Target, an ASCH domain-containing protein: MNQKELIPNPEDRIMCVKVGKVKRENLYEMTRKYWKVDIIRARRATHVLAIVNGIVEEVYNPVDWKYTEDPKHIGRCEFLGVEDEHTTYIGKDVSAFYGKSQNPVKYINM

Starting binder, a nanobody (VHH): QVQLQESGGGLVQAGGSLRLSCAASGSVTGINRAGWYRQAPGKQREFVAISLSGLIFYAGSVKGRFTISRDNAKNTVYLQMNSLEPEDTAVYYCNVLASGGGYWGQGTQVTVSA

Predicted starting complex, target first:
Amino acid sequence: MNQKELIPNPEDRIMCVKVGKVKRENLYEMTRKYWKVDIIRARRATHVLAIVNGIVEEVYNPVDWKYTEDPKHIGRCEFLGVEDEHTTYIGKDVSAFYGKSQNPVKYINM
Amino acid sequence: QVQLQESGGGLVQAGGSLRLSCAASGSVTGINRAGWYRQAPGKQREFVAISLSGLIFYAGSVKGRFTISRDNAKNTVYLQMNSLEPEDTAVYYCNVLASGGGYWGQGTQVTVSA
């Protein structure tokens, strides 16, 4: 299967987050926390894309963002969200949007 | 530019009820989510009730007591607050995330006395 580059809808405000390989099996829990982001900017996102190896693995629609209360992650943010059941983004390649950046978080249309 | 105006806040005794309204002025298209947040002194802003894509989410502390509703024809979001407790005391903010961006009202104070 050929991996197609992500073509973002113009109305979608997208936050991509790189999730690494983890011991936990819940992709949602890995995607929603703990991010060093501007919470005001993050609250404008309509879509959060979980990125594994440059590929969108899942898409969430954030309901709320807050600073995490875990003392080991002071100043980091987390969201509450749901899976986007209507997305066409799963399986799309986002590598071009990251370029040479080492930042795990990338914004598109925002 | 969209402006949001909250109304319906005030002082109420514990066990009482209030109904908050949030009216939008200006053109609002492509609503992703709309709802209510609150901020008590010394605490971070927290969600109260959110409508997103036909689903409704309530904070655990208000579930069963608060009801969100929308009137899309009037561009208005409502929050019916019943069985109010002193812990509900906060500034309540309306929020709309739409095609033009995220919008917040100025907030309305709700004070619940014992």

The site combines a strand surface, including target Asn61 to Tyr67, Leu80 and Val82, with the basic helical residues Arg43 and Arg44 and nearby Thr46. The binder's CDR2 and framework lie against the strands, CDR1 reaches Pro62 and Thr46, and CDR3 meets Arg13 and Arg44. Numbering is sequential along each chain, and all edits are in the binder. Structures and binding changes alike are computed, not measured in the lab.

## Step 1: positions 32 and 102

p.Asn32Phe/p.Gly102Asn is expected to enhance affinity greatly. In CDR1, Phe32 keeps the contact Asn32 made with target Thr46, now with a broad nonpolar face. In CDR3, Gly102 only grazed target Arg44, whereas Asn102 hydrogen-bonds to the target Arg43 backbone. Binder Arg33 gives up its bonds to the target Arg43 and Ala45 backbones. Either edit could supply the gain, and both enter the parent sequence.

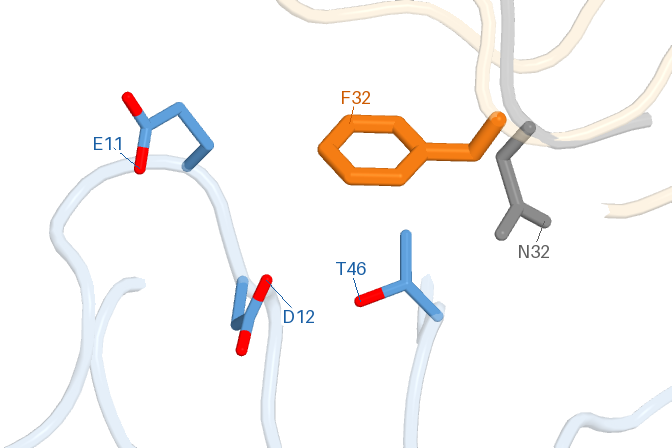
p.Asn32Phe near target Glu11, Asp12 and Thr46, with the old side chain gray, the new one orange and target residues blue. Here and below, any dashes link polar atoms that lie close in one sampled model; the text goes by what most predictions agree on, which may be fewer bonds.

## Step 2: positions 52 and 98

With p.Leu52Ile/p.Ala98Leu, predicted binding is sharply reduced. CDR2 Ile52 retains leucine's contact with target Asn61 and adds Thr46. CDR3 Leu98, however, loses the backbone hydrogen bond from Ala98 to target Arg13, and framework Gln44 loses its bond to target Tyr67. Branching at 52 or bulk at 98 may unseat the binder. The parent sequence stays.

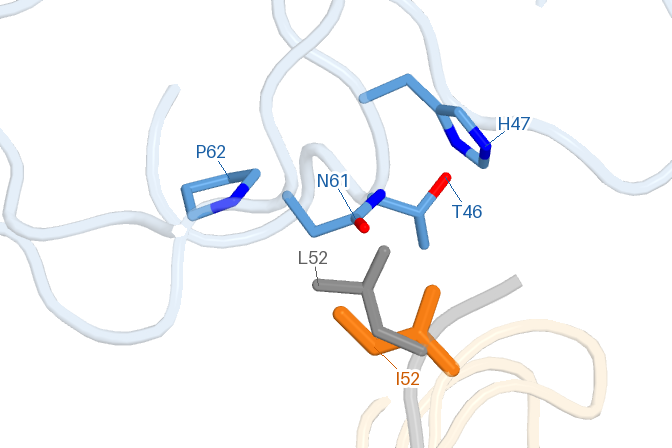
p.Leu52Ile near target Thr46, Asn61 and Pro62, with the old binder laid onto the new pose.

## Step 3: positions 97 and 99

p.Leu97Thr/p.Ser99Asn ranks far worse and is dropped. In the parent's CDR3, Leu97 rests against target Arg44 and Thr46, and the Ser99 backbone bonds to target Arg13. The variant cannot be placed reliably, so lost nonpolar contact from the shorter threonine is only a possible cause.

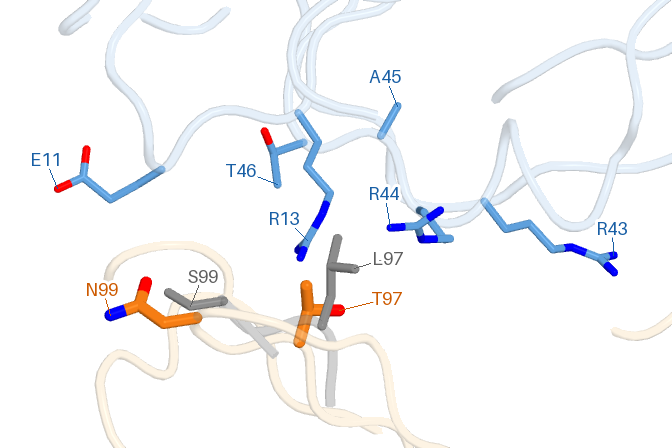
p.Leu97Thr/p.Ser99Asn laid onto the earlier pose, near target Arg13, Arg44 and Thr46.

## Step 4: positions 57 and 97

p.Phe57Leu/p.Leu97Phe is expected to be a much weaker binder. The pose shifts: CDR2 residue 57 moves from target Val82 to Asn61, and Phe97 contacts target Arg43 and Arg44 but leaves Thr46. Binder Arg33 loses target Pro62 and Val63. Both positions remain hydrophobic, which suggests that shape matters too. Neither edit is kept.

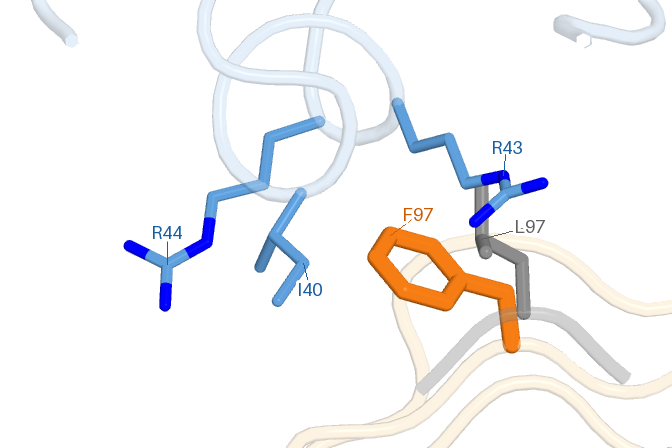
p.Leu97Phe near target Ile40, Arg43 and Arg44, with the old binder laid onto the new pose.

## Step 5: positions 97 and 98

p.Leu97His/p.Ala98Tyr is expected to hurt badly and is discarded. Leu97 lay against target Arg44 and Thr46, with the Ala98 backbone bonded to target Arg13. The new arrangement is too uncertain to read, though adjacent rings may be hard to fit into this part of CDR3.

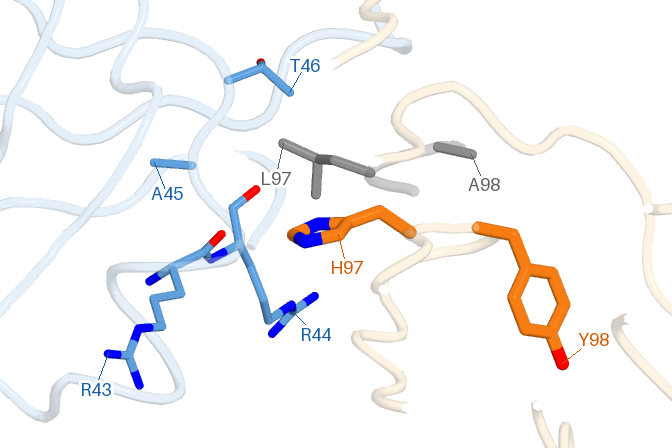
p.Leu97His/p.Ala98Tyr near target Arg43, Arg44 and Thr46.

## Step 6: positions 33 and 52

For p.Arg33Glu/p.Leu52Glu, predicted binding is greatly reduced, with no dependable placement. Parent Arg33 donates a hydrogen bond to the target Pro62 backbone and lies against Val63, while Leu52 meets target Asn61. Glutamate cannot donate that bond, and burying acids here would probably be costly. The parent sequence stands.

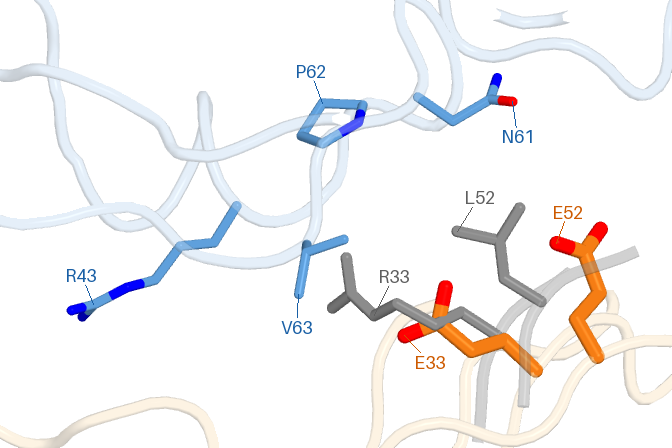
p.Arg33Glu/p.Leu52Glu laid onto the earlier pose, near target Asn61, Pro62 and Val63.

## Step 7: position 33

p.Arg33Trp ranks far worse and is rejected. The complex becomes uncertain from this edit alone. A rigid indole likely cannot copy the way arginine runs along target Val63 and delivers a donor to the Pro62 backbone.

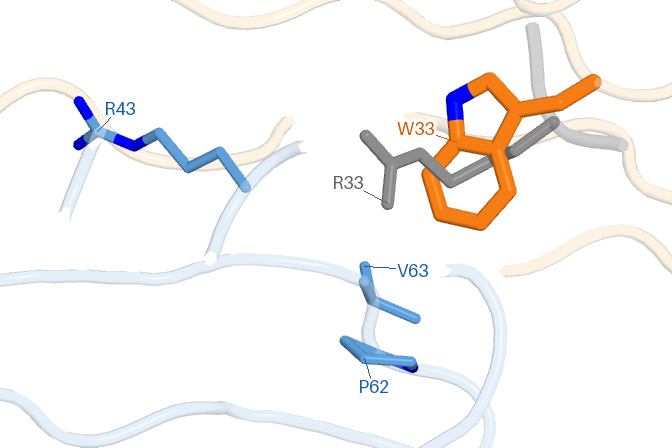
p.Arg33Trp laid onto the earlier pose, near target Arg43, Pro62 and Val63.

## Step 8: position 52

p.Leu52Phe is expected to reduce affinity markedly. The ring still contacts target Asn61, but other pairs separate: binder Tyr37 from target Asp64, Phe47 from Val63, and Leu97 from Thr46. Despite new contacts from binder Arg33 and Phe57, the larger side chain seems to disturb the overall fit. Leu52 stays.

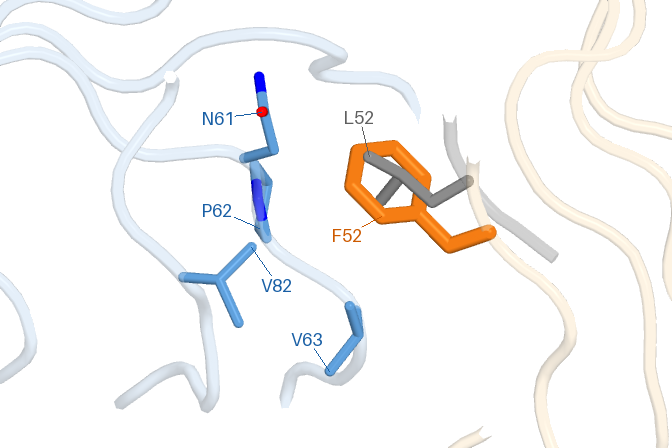
p.Leu52Phe near target Asn61, Pro62, Val63 and Val82.

## Step 9: position 55

With p.Leu55Arg, predicted binding is improved. CDR2 Leu55 had no consistent partner. Arg55 lies against target Glu85, forms a salt bridge with it and hydrogen-bonds to the target Glu83 backbone. A long, positive side chain plausibly suits this acidic edge, and the edit joins the parent sequence.

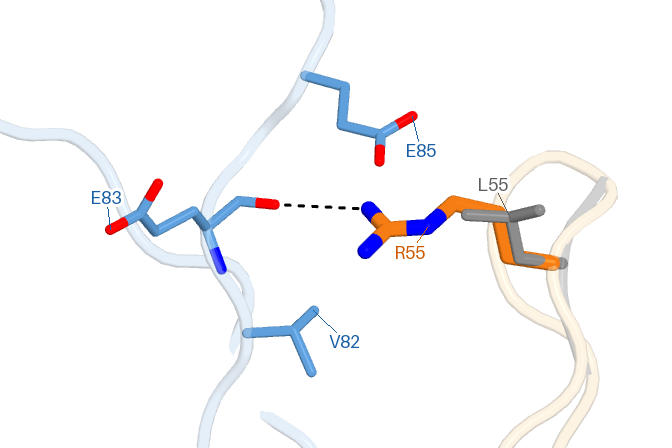
p.Leu55Arg near target Val82, Glu83 and Glu85.

## Step 10: position 52

p.Leu52His is expected to be a far weaker binder, and its position on the target is unresolved. Leucine's contact with target Asn61 apparently is not well replaced by a flat, polar ring. The parent sequence is unchanged.

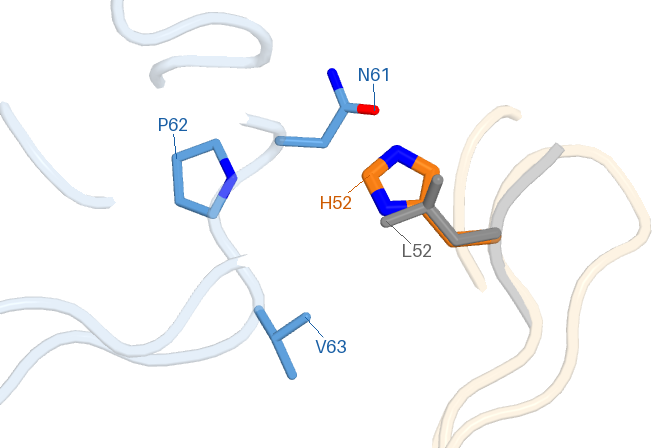
p.Leu52His laid onto the earlier pose, near target Asn61, Pro62 and Val63.

## Step 11: positions 99 and 100

p.Ser99Pro/p.Gly100Ser is expected to help. In the current parent, Ser99 only brushes target Glu11 and Arg13, and Gly100 has no lasting contact. Pro99 sits against Glu11 and makes backbone hydrogen bonds to target Arg13 and Arg44, while Ser100 skims Arg44. Binder Ala98 loses its bond to Arg13. Both edits restrict backbone freedom and may steady CDR3, so the credit cannot be divided. Both are carried forward.

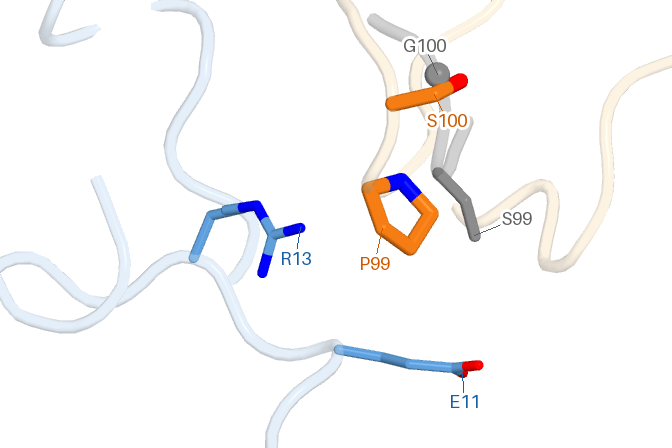
p.Ser99Pro/p.Gly100Ser near target Glu11 and Arg13.

## Step 12: positions 33 and 52

p.Arg33Lys/p.Leu52Tyr ranks far worse and is not kept. No trustworthy model shows what becomes of the contacts from Arg33 to target Pro62 and Val63, or from Leu52 to Asn61. Lysine preserves the charge without arginine's flat, bond-donating head, but tyrosine's bulk could equally be responsible.

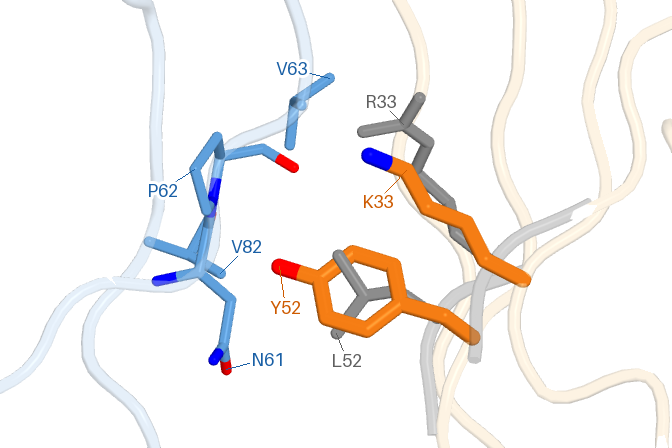
p.Arg33Lys/p.Leu52Tyr laid onto the earlier pose, near target Asn61, Pro62 and Val63.

## Step 13: positions 97 and 102

Predicted binding is much reduced by p.Leu97Glu/p.Asn102Gln. Glu97 trades leucine's contacts with target Arg44 and Thr46 for a salt bridge to Arg44. The longer Gln102 bonds to the backbone of target Ile40 instead of Arg43. Binder Arg33 leaves target Val63, and Arg55 loses its bond to Glu83. The new charge pair apparently does not repay these changes, and the parent sequence stays.

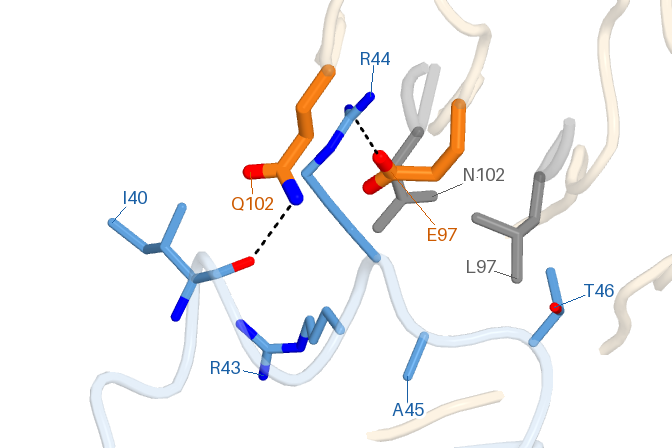
p.Leu97Glu/p.Asn102Gln near target Ile40, Arg43, Arg44 and Thr46.

## Step 14: positions 50 and 52

p.Ile50Ala/p.Leu52Tyr ranks worse. In CDR2, Ala50 no longer reaches target Val63, which Ile50 covered. Tyr52 keeps target Asn61 and adds a hydrogen bond to the Thr46 backbone, but binder Asn102 loses its bond to target Arg43. The setback is milder than with other rings at 52, perhaps because alanine makes room. The pair is dropped.

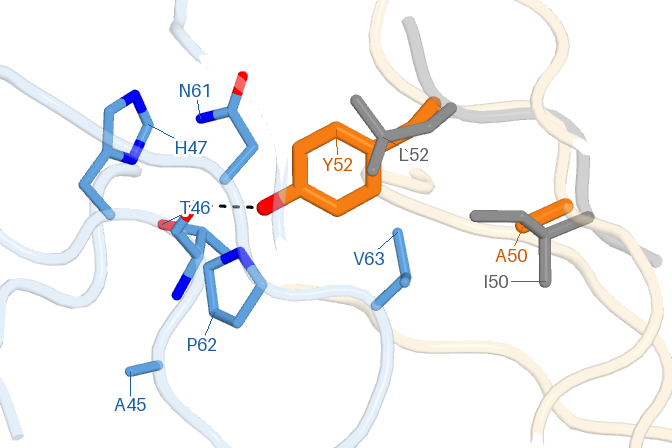
p.Ile50Ala/p.Leu52Tyr near target Thr46, Asn61 and Val63.

## Step 15: positions 52 and 57

p.Leu52Lys/p.Phe57Trp is expected to reduce affinity severely and is set aside. It puts a charge where Leu52 met target Asn61 and a larger ring where Phe57 met target Val82. Either could spoil the fit, but the predicted geometry is too doubtful to say.

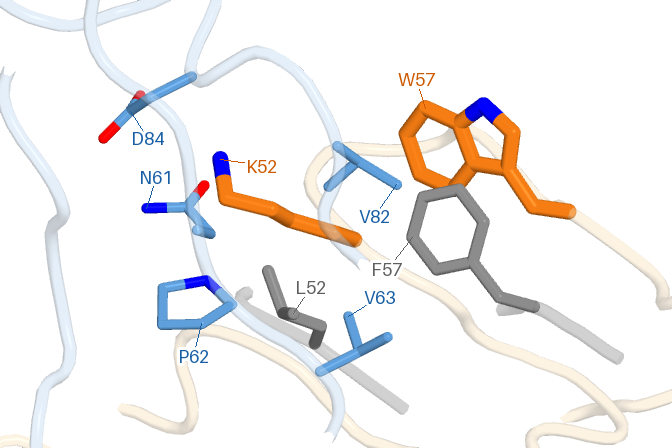
p.Leu52Lys/p.Phe57Trp near target Asn61, Val63 and Val82.

## Step 16: positions 33 and 52

p.Arg33Phe/p.Leu52His is expected to hurt greatly, and no clear binding mode emerges. Phenylalanine has no side-chain donor to replace Arg33's bond to target Pro62, and histidine in place of Leu52, beside target Asn61, already fared poorly alone. The parent sequence stands.

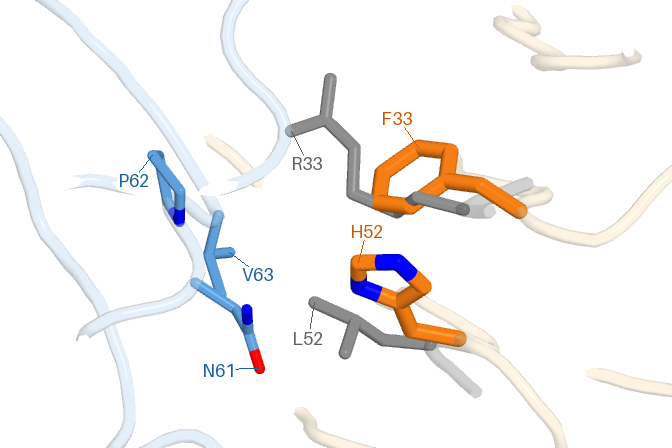
p.Arg33Phe/p.Leu52His laid onto the earlier pose, near target Asn61, Pro62 and Val63.

## Step 17: position 99

With p.Pro99Asp, predicted binding is strongly reduced. Asp99 forms a salt bridge with target Arg13 and keeps the backbone bond to Arg44, but loses proline's contact with Glu11 and backbone bond to Arg13. Binder Arg33 also leaves target Pro62 and Val63. A looser loop, or an acid close to Glu11, may outweigh the salt bridge. Pro99 stays.

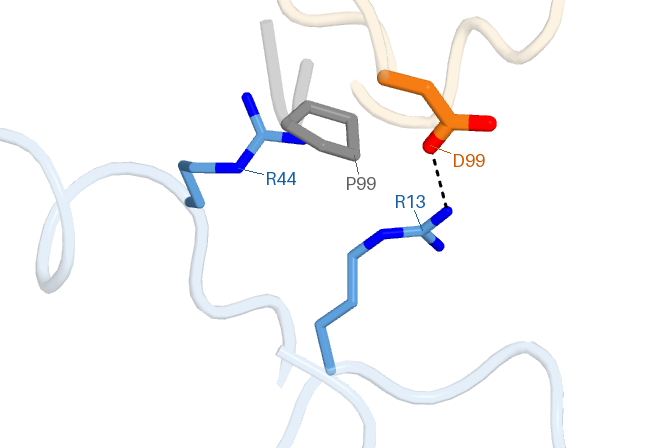
p.Pro99Asp near target Arg13 and Arg44, with the old binder laid onto the new pose.

## Step 18: positions 50 and 55

p.Ile50Leu/p.Arg55Leu ranks far worse and is discarded. Leu50 contacts target Val63 as isoleucine did. Leu55 merely grazes target His86, giving up arginine's bonds to Glu83 and Glu85, and binder Phe32 loses target Asn61. Undoing step 9 probably explains part of the drop, though Leu50 may contribute.

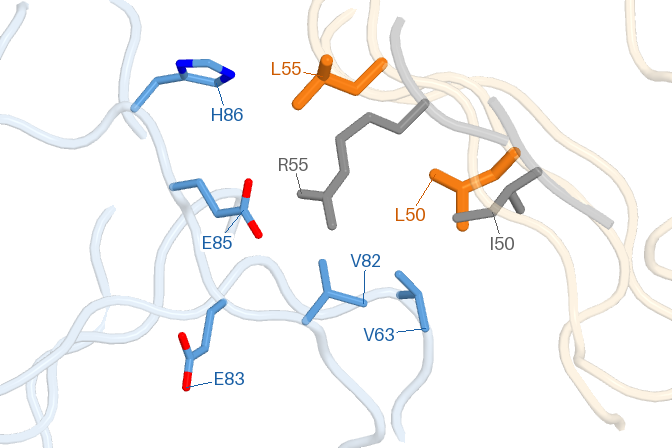
p.Ile50Leu/p.Arg55Leu near target Val63, Glu83, Glu85 and His86.

## The resulting design

The best design comes from step 11 and carries p.Asn32Phe/p.Leu55Arg/p.Ser99Pro/p.Gly100Ser/p.Gly102Asn. It ranks far better than the start, and its interface is predicted with confidence.

Final sequence: QVQLQESGGGLVQAGGSLRLSCAASGSVTGIFRAGWYRQAPGKQREFVAISLSGRIFYAGSVKGRFTISRDNAKNTVYLQMNSLEPEDTAVYYCNVLAPSGNYWGQGTQVTVSA

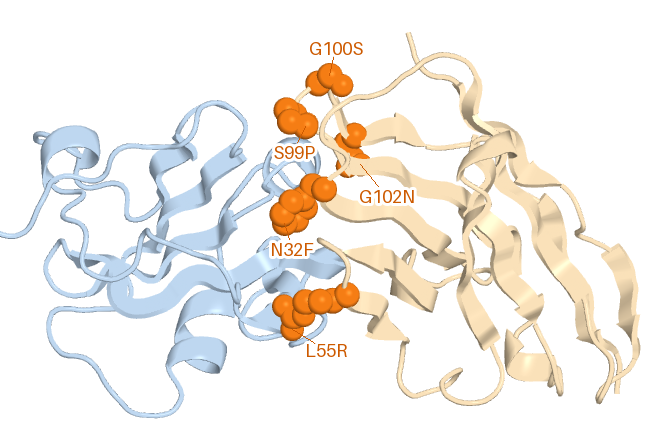
The whole final complex, with the target pale blue, the binder pale orange and side chains that differ from the start as orange spheres.

## What the target wants

At the center, the predictions favor binder Arg33, bonding to the target Pro62 backbone, and Leu52 against target Asn61. Every variant that replaces either ranks worse. Around them, Phe32 covers target Thr46, His47 and Asn61, Ile50 meets Val63, Phe57 meets Val82, and Leu97 meets Arg44 and Thr46. These positions appear to suit nonpolar side chains of just this size, although they were only edited in pairs. Framework Tyr37, Gln44 and Phe47, never edited, hold the target strand from Val63 to Tyr67.

At the edges, the predictions favor arginine at binder position 55, reaching target Glu83 and Glu85. In CDR3 they favor proline at 99, introduced with Ser100, for backbone bonds to target Arg13 and Arg44, and a short amide at 102 for the Arg43 backbone.

They disfavor rings or charges at 52, tryptophan at 33 and, on paired evidence only, bulk at 98. Acids at 97 or 99 also appear best avoided: both form salt bridges with target arginines, yet those variants lose central contacts and are predicted to bind much more weakly.